Antibody substitutions against a Planctomycetota HPF/RaiA family protein

A phenylalanine on a helix of the target, touched by both antibody chains, marked this site, with glutamates and arginines along the same helix. The target was an HPF/RaiA family ribosome-associated protein from Planctomycetota, possibly a single domain of it. All structures and outcomes here were computed, and no affinity was measured.

Target sequence: MRIQVFARNVTLAPSLAEFIERRLQFALGRFSSRVNEVMVRLDDLNGPRGGVDQQCRIDASVLPSAHKTAAGKGASIHAAVCQAADRIARAVRKDLTRRRTCRVRAGRRAGM

Starting antibody Fv: VH: EVQLLESGPGLVKPSQTLSLTCTVSGGSVITKFQSRSWIRQHPGKGLEWIGYISYRLYIYYNPSLKSRVAMSVDTSKNQFSLTLSSVTAADTAVYYCARESYRTDAFDIWGQGTLVTVSS VL: DIQMTQSPSSLSASVGDRVTIACRASQSIDGLLNWYQQKPGKAPKLLIYAADNLQSGVPSRFSGSGSGTDFTLTISSVRPEDFATYFCQQGLEPPFTFGQGTKVDIK

Here is the predicted structure of the unmutated complex.
């Protein structure tokens, strides 16, 4: 699983980059054989004013050809990342669970 | 199975430098999506995180200790190390090395700990 | 820094009792709270990570809950081996910080 991070109006210090890696390994690491590339986009929509204005968007490439996207917002970039990571994990899990459920039902009818 | 073991002198005089080494066995000291931490515990008290070295070799220190602490890794010996300068009696503690996995965001493997006493 | 406060600081329980320990963060930590068990003379042992995920090899009588700032560790039926000190710890951001601990003693 390859992770790339792009930041606008947010300083991508090494500590923040590693925080993002930790959140994504927690969220998606168990799916690493199915998730090829993860793109993280950070933005501070209001600059130094603060408030609920920090955004994180995550795009995950799910093999063989699916793409999932999720976003999070918060008063801190860390909160935005946590929210986006949780949402992308739910989206990937839902997609992979749906595929498995359809395969099991098809196999059950065939074996009957 | 990954194991961590602390080593170093148990007694250090005030104003000197405390030096500890953590030896990693059953795995590499540098492992993708992991960090290596030092954590200390004063007798009968809580735990204090000292700092970590990431698998990308970035180092982060607790601000309360930043001016006195240094951490390093030696891949040839499969070890990571801690130095703490200008020690006082307040630095007397059990020192642990620990692993953090990014999969858990927790300290999932700890060394047995080593007591360091700062006394004249 | 994110400060972690545990309550109670100590409690007494009999074998078979339900034990509940609370942990509060000074600001939201988005469910990134870990629980550790420590017995005298031993290193802490991870029990629960990210509020409610049971670490491998930990008995199912241990459970965690909570999000935001308020978290709970529960032992559904205390066993003799569970008499220990329990620590919470926030995993959101450095400096990583621990609660002061809760000592669970036999009654």

HC and LC denote the antibody's heavy and light chains, numbered sequentially rather than by an antibody scheme. Each variant was compared with the parent sequence, meaning the best design up to that point.

The first variant combined HC Tyr52→Lys and HC Arg56→Tyr in CDR-H2. The tyrosine had hydrogen-bonded to target Glu18 and Arg22, and the arginine had formed a salt bridge with target Glu21. It ranked far lower, and the parent sequence stayed. No reliable pose emerged. Losing the salt bridge or placing lysine near Arg22 could each have been responsible.

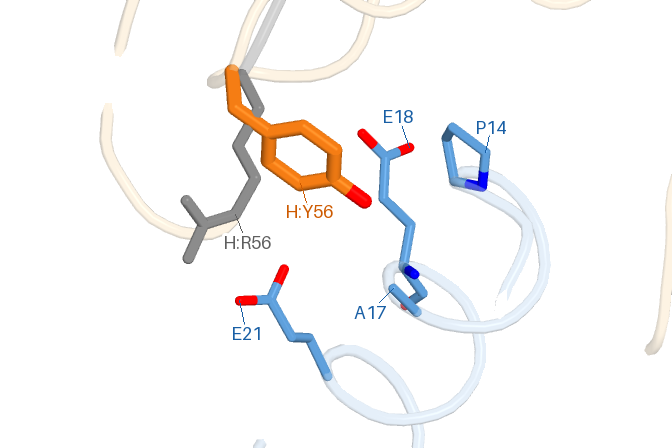
HC Arg56→Tyr, laid onto the earlier pose near target Glu18 and Glu21, with the old side chain gray, the new one orange and target residues blue. Throughout, dashed lines are the polar contacts of just the one model drawn; the text goes by what most predictions agree on, which may be fewer bonds.

HC Phe33→Trp in CDR-H1 came with LC Leu92→Tyr in CDR-L3, replacing residues that lay against target Gln25 and Phe19, respectively. Predicted affinity was higher, and both were carried forward. The tryptophan kept Gln25 and also reached target Ile3 and Glu21, while the tyrosine stayed on Phe19. Larger rings probably covered more surface, though neither could be credited alone.

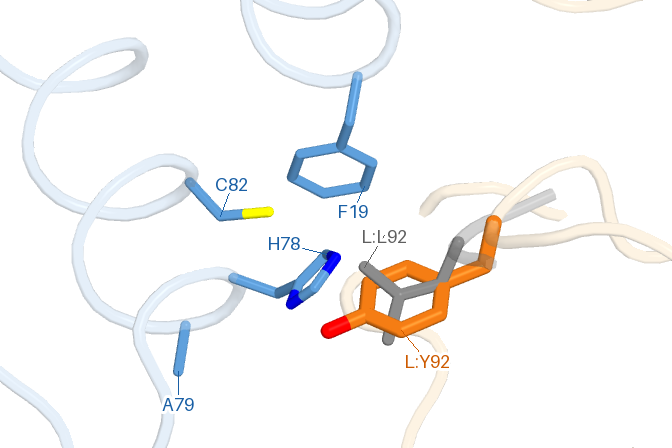
LC Leu92→Tyr beside target Phe19, His78, Ala79 and Cys82.

Next came HC Thr104→Trp in CDR-H3 and LC Leu32→Glu in CDR-L1. The threonine had grazed target Phe26, and the leucine had rested on target Arg23. The modelled interaction got much weaker, so neither was kept. The complex had no dependable pose. The tryptophan may have crowded Phe26, or glutamate may have been a poor replacement for nonpolar packing, even beside an arginine.

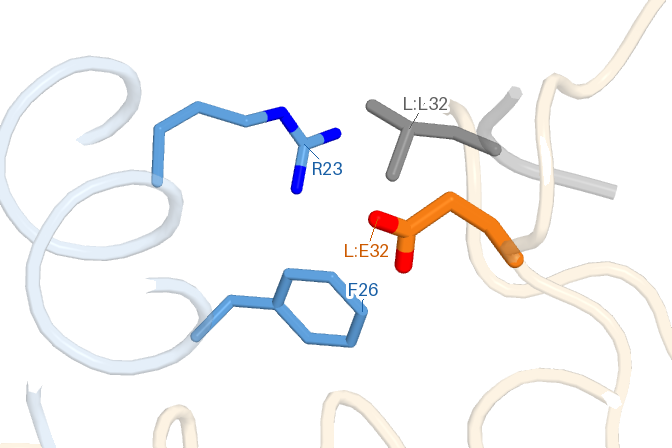
LC Leu32→Glu near target Arg23 and Phe26.

HC Arg103→Leu, in CDR-H3, was paired with LC Tyr92→Phe. The arginine had touched target loop residue Arg30, and the tyrosine target Phe19. This pair ranked far lower and was dropped. With no trustworthy pose, the loss of the long, polar arginine could not be separated from the loss of the tyrosine hydroxyl.

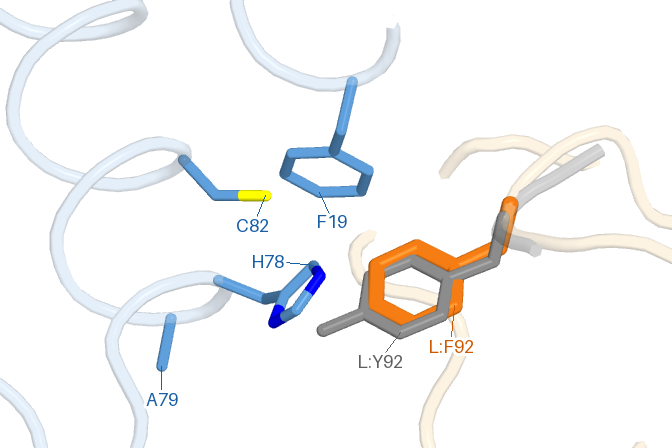
LC Tyr92→Phe beside target Phe19, His78, Ala79 and Cys82.

HC Tyr102→Ser changed a CDR-H3 residue that lay across target Glu21, Arg22 and Gln25. Predicted affinity was much lower, and the tyrosine stayed. The antibody could not be placed with confidence. Serine retained a hydroxyl but no ring, which suggested that broad packing against these long side chains mattered.

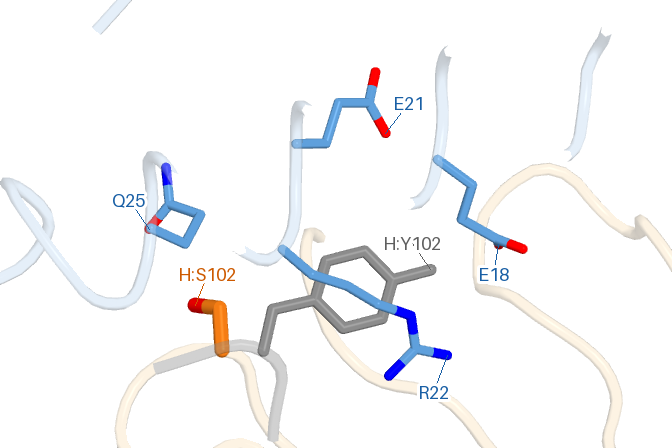
HC Tyr102→Ser, laid onto the earlier pose near target Glu18, Glu21, Arg22 and Gln25.

In CDR-H2, HC Tyr58→Val replaced a ring resting on target Pro14. The variant ranked lower and was set aside. Valine still touched Pro14 and also met target Glu18, so the contacts alone did not explain the decline. A flat aromatic face may have suited the proline better.

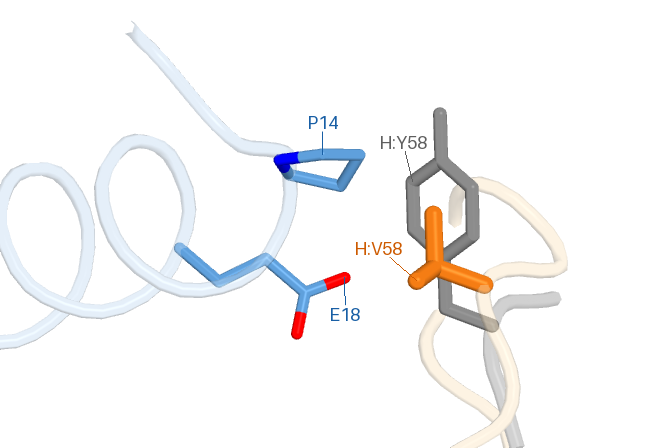
HC Tyr58→Val beside target Pro14 and Glu18.

LC Leu32→Phe altered the residue lying on target Arg23. The modelled interaction got much stronger, and this became the parent sequence. Phenylalanine held Arg23 and added target Phe26, while LC Tyr92 gained a backbone hydrogen bond to Arg23. An aromatic ring can lie against both an arginine and another ring, which probably suited this spot.

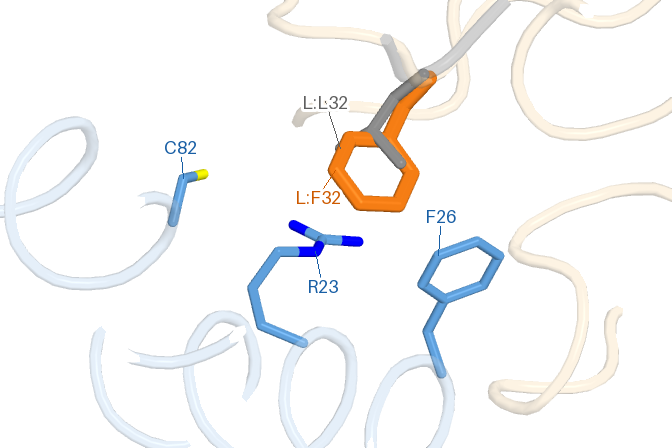
LC Leu32→Phe near target Arg23, Phe26 and Cys82.

HC Tyr52→Phe removed the hydroxyl from a residue that both contacted and hydrogen-bonded to target Glu18. The ranking was essentially unchanged, and the parent sequence was retained. The ring still met Glu18 without the hydrogen bond, and LC Asp30 lost contact with target Cys82. The hydroxyl apparently contributed little.

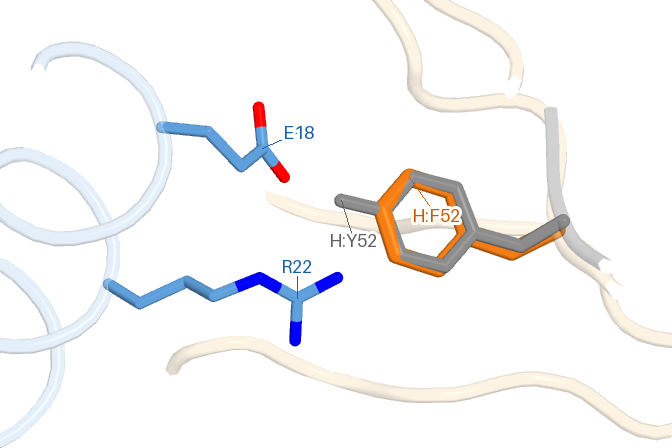
HC Tyr52→Phe beside target Glu18 and Arg22.

HC Asp105→Glu lengthened the CDR-H3 acid that formed salt bridges with target Arg22 and Arg23. Predicted affinity was lower, so aspartate remained. Glutamate kept the bridges and added packing against Arg22 and target Phe26, leaving the result unexplained by contacts. The longer chain may have been harder to accommodate.

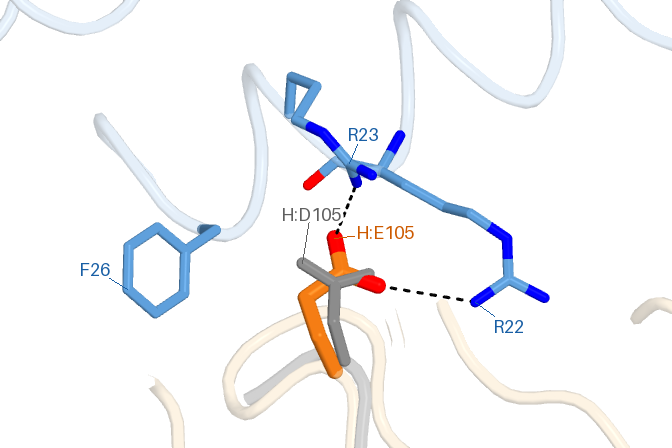
HC Asp105→Glu near target Arg22, Arg23 and Phe26.

LC Ala50→Thr in CDR-L2 accompanied LC Tyr92→Ile. The alanine had sat against target Phe26, while the tyrosine had touched target Phe19 and Cys82 and made its backbone hydrogen bond to Arg23. The variant ranked far lower and went no further. Its pose was uncertain. Threonine might have crowded Phe26, or isoleucine might have failed to span the surface the ring had covered.

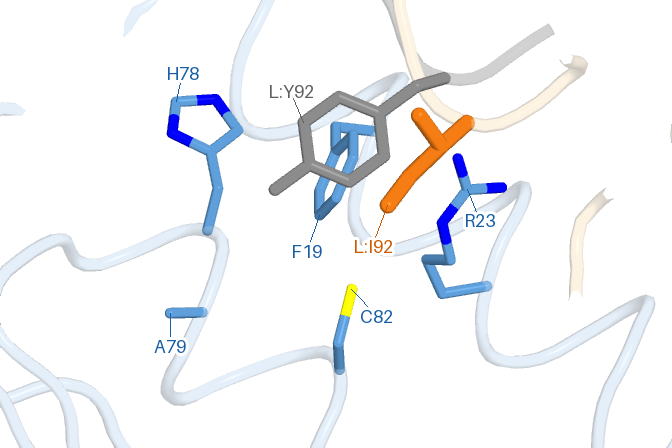
LC Tyr92→Ile near target Phe19, Arg23, His78, Ala79 and Cys82.

HC Trp33→Gly and LC Phe32→Ala were then made together. The tryptophan had covered target Ile3, Glu21 and Gln25, and the phenylalanine target Arg23 and Phe26. The modelled interaction got far weaker, and both rings were retained. No convincing pose was found, plausibly because so much packing surface had gone, though each substitution's share was unknown.

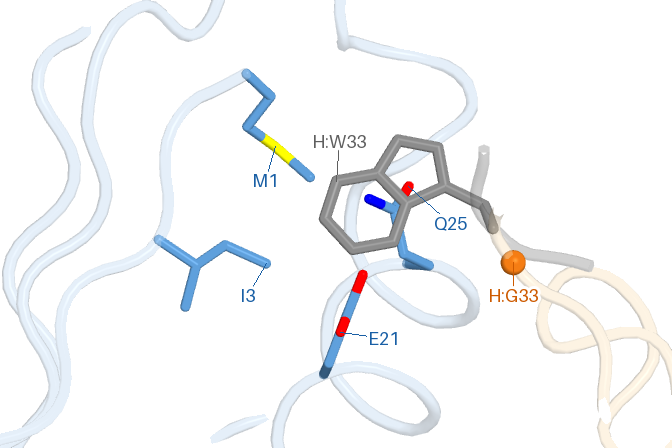
HC Trp33→Gly near target Met1, Ile3, Glu21 and Gln25.

HC Thr104→Ser and LC Phe96→Tyr, the latter in CDR-L3, changed residues that only brushed target Phe26 and Arg22, respectively. Together they ranked lower, leaving the parent sequence in place. Both contacts remained marginal and offered no explanation.

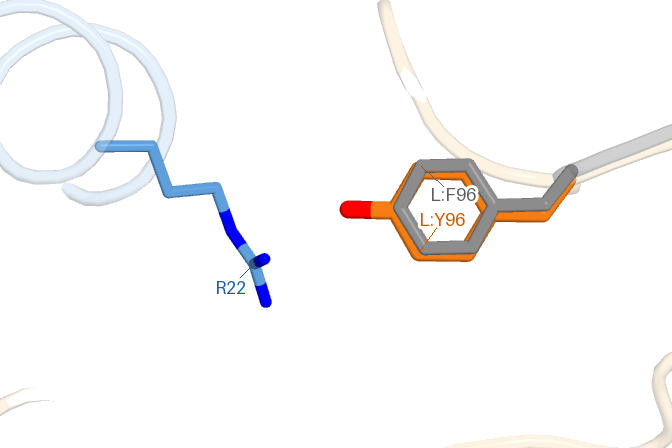
LC Phe96→Tyr near target Arg22.

LC Phe32→Trp enlarged the ring set against target Arg23 and Phe26. Predicted affinity was far lower, and phenylalanine stayed. Tryptophan touched the same residues, and HC Asp105 gained packing against target Arg22, so the contacts did not reveal the cause. Taken with the leucine comparison, the result suggested a space that fitted phenylalanine but was too tight for tryptophan.

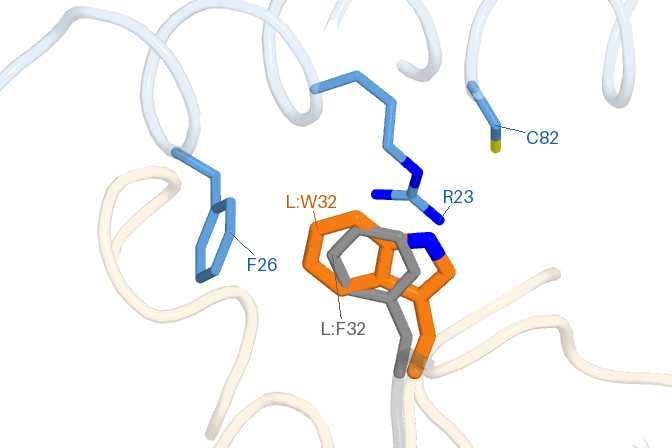
LC Phe32→Trp near target Arg23, Phe26 and Cys82.

HC Arg56→Tyr was tried alone, replacing the arginine that lay against target Glu21 and formed a salt bridge with it. The variant ranked far lower and was discarded. Again there was no reliable pose. Neutral tyrosine could not balance the glutamate's charge, a likely cause that may also have applied in the first variant.

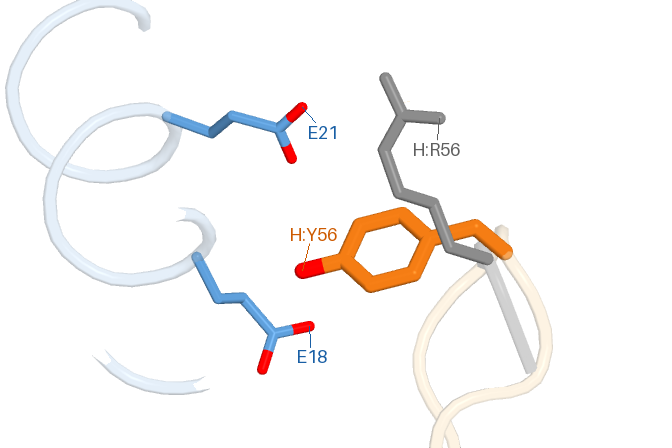
HC Arg56→Tyr, laid onto the earlier pose near target Glu18 and Glu21.

HC Tyr60→Glu in CDR-H2 was combined with LC Glu93→Leu in CDR-L3. The tyrosine had no consistent target contact in the parent sequence, and the glutamate only skimmed target His78. The modelled interaction got stronger, and both were adopted. Leucine settled against target Phe19 and His78, while the new glutamate just reached target Ser15. HC Tyr58 gained contact with Ser15, and HC Arg103 with target Gln25. HC Tyr52 lost its packing on target Glu18, HC Asp105 its bridge to target Arg22, and LC Tyr92 its hydrogen bond to target Arg23. Nonpolar packing by leucine was a plausible source of the gain, but it was not isolated.

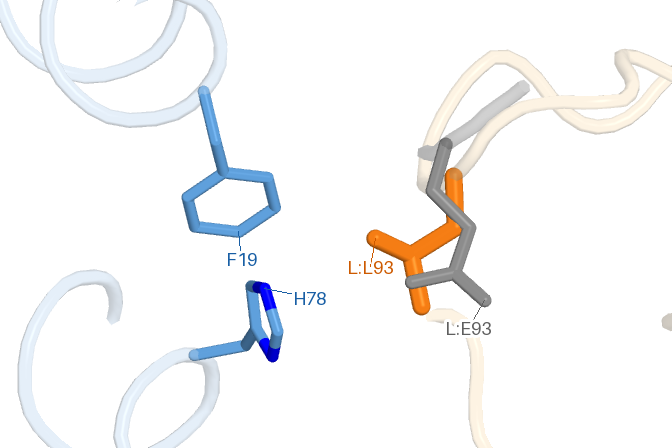
LC Glu93→Leu beside target Phe19 and His78.

That variant was the best overall, with a confidently predicted interface, and ranked far higher than the starting design. It carried HC Phe33→Trp, HC Tyr60→Glu, LC Leu32→Phe, LC Leu92→Tyr and LC Glu93→Leu.

Final sequence: VH: EVQLLESGPGLVKPSQTLSLTCTVSGGSVITKWQSRSWIRQHPGKGLEWIGYISYRLYIEYNPSLKSRVAMSVDTSKNQFSLTLSSVTAADTAVYYCARESYRTDAFDIWGQGTLVTVSS VL: DIQMTQSPSSLSASVGDRVTIACRASQSIDGFLNWYQQKPGKAPKLLIYAADNLQSGVPSRFSGSGSGTDFTLTISSVRPEDFATYFCQQGYLPPFTFGQGTKVDIK

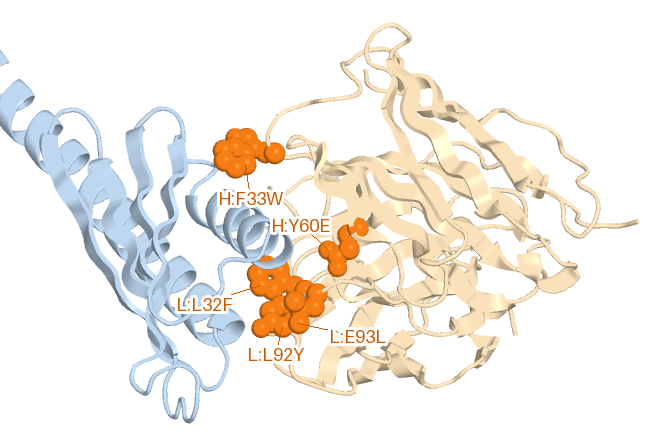
The final complex, with the target pale blue, the antibody pale orange and side chains that differ from the start as orange spheres.

The predictions favored aromatic packing along the target helix, with charges matched to its own. The clearest preferences were phenylalanine at LC position 32 against target Arg23 and Phe26, HC Tyr102 across target Glu21, Arg22 and Gln25, and positively charged HC Arg56 facing target Glu21. They also favored the short acid HC Asp105 by target Arg23 and the ring of HC Tyr58 on target Pro14, while HC position 52 accepted tyrosine or phenylalanine. Support for HC Trp33 near target Ile3, and for LC Tyr92 and LC Leu93 on target Phe19, came only from paired substitutions, as did the case for keeping HC Arg103 and the small LC Ala50. The predictions argued against shrinking the rings at HC positions 58 and 102, replacing HC Arg56 with tyrosine, lengthening HC Asp105, or enlarging LC Phe32 to tryptophan.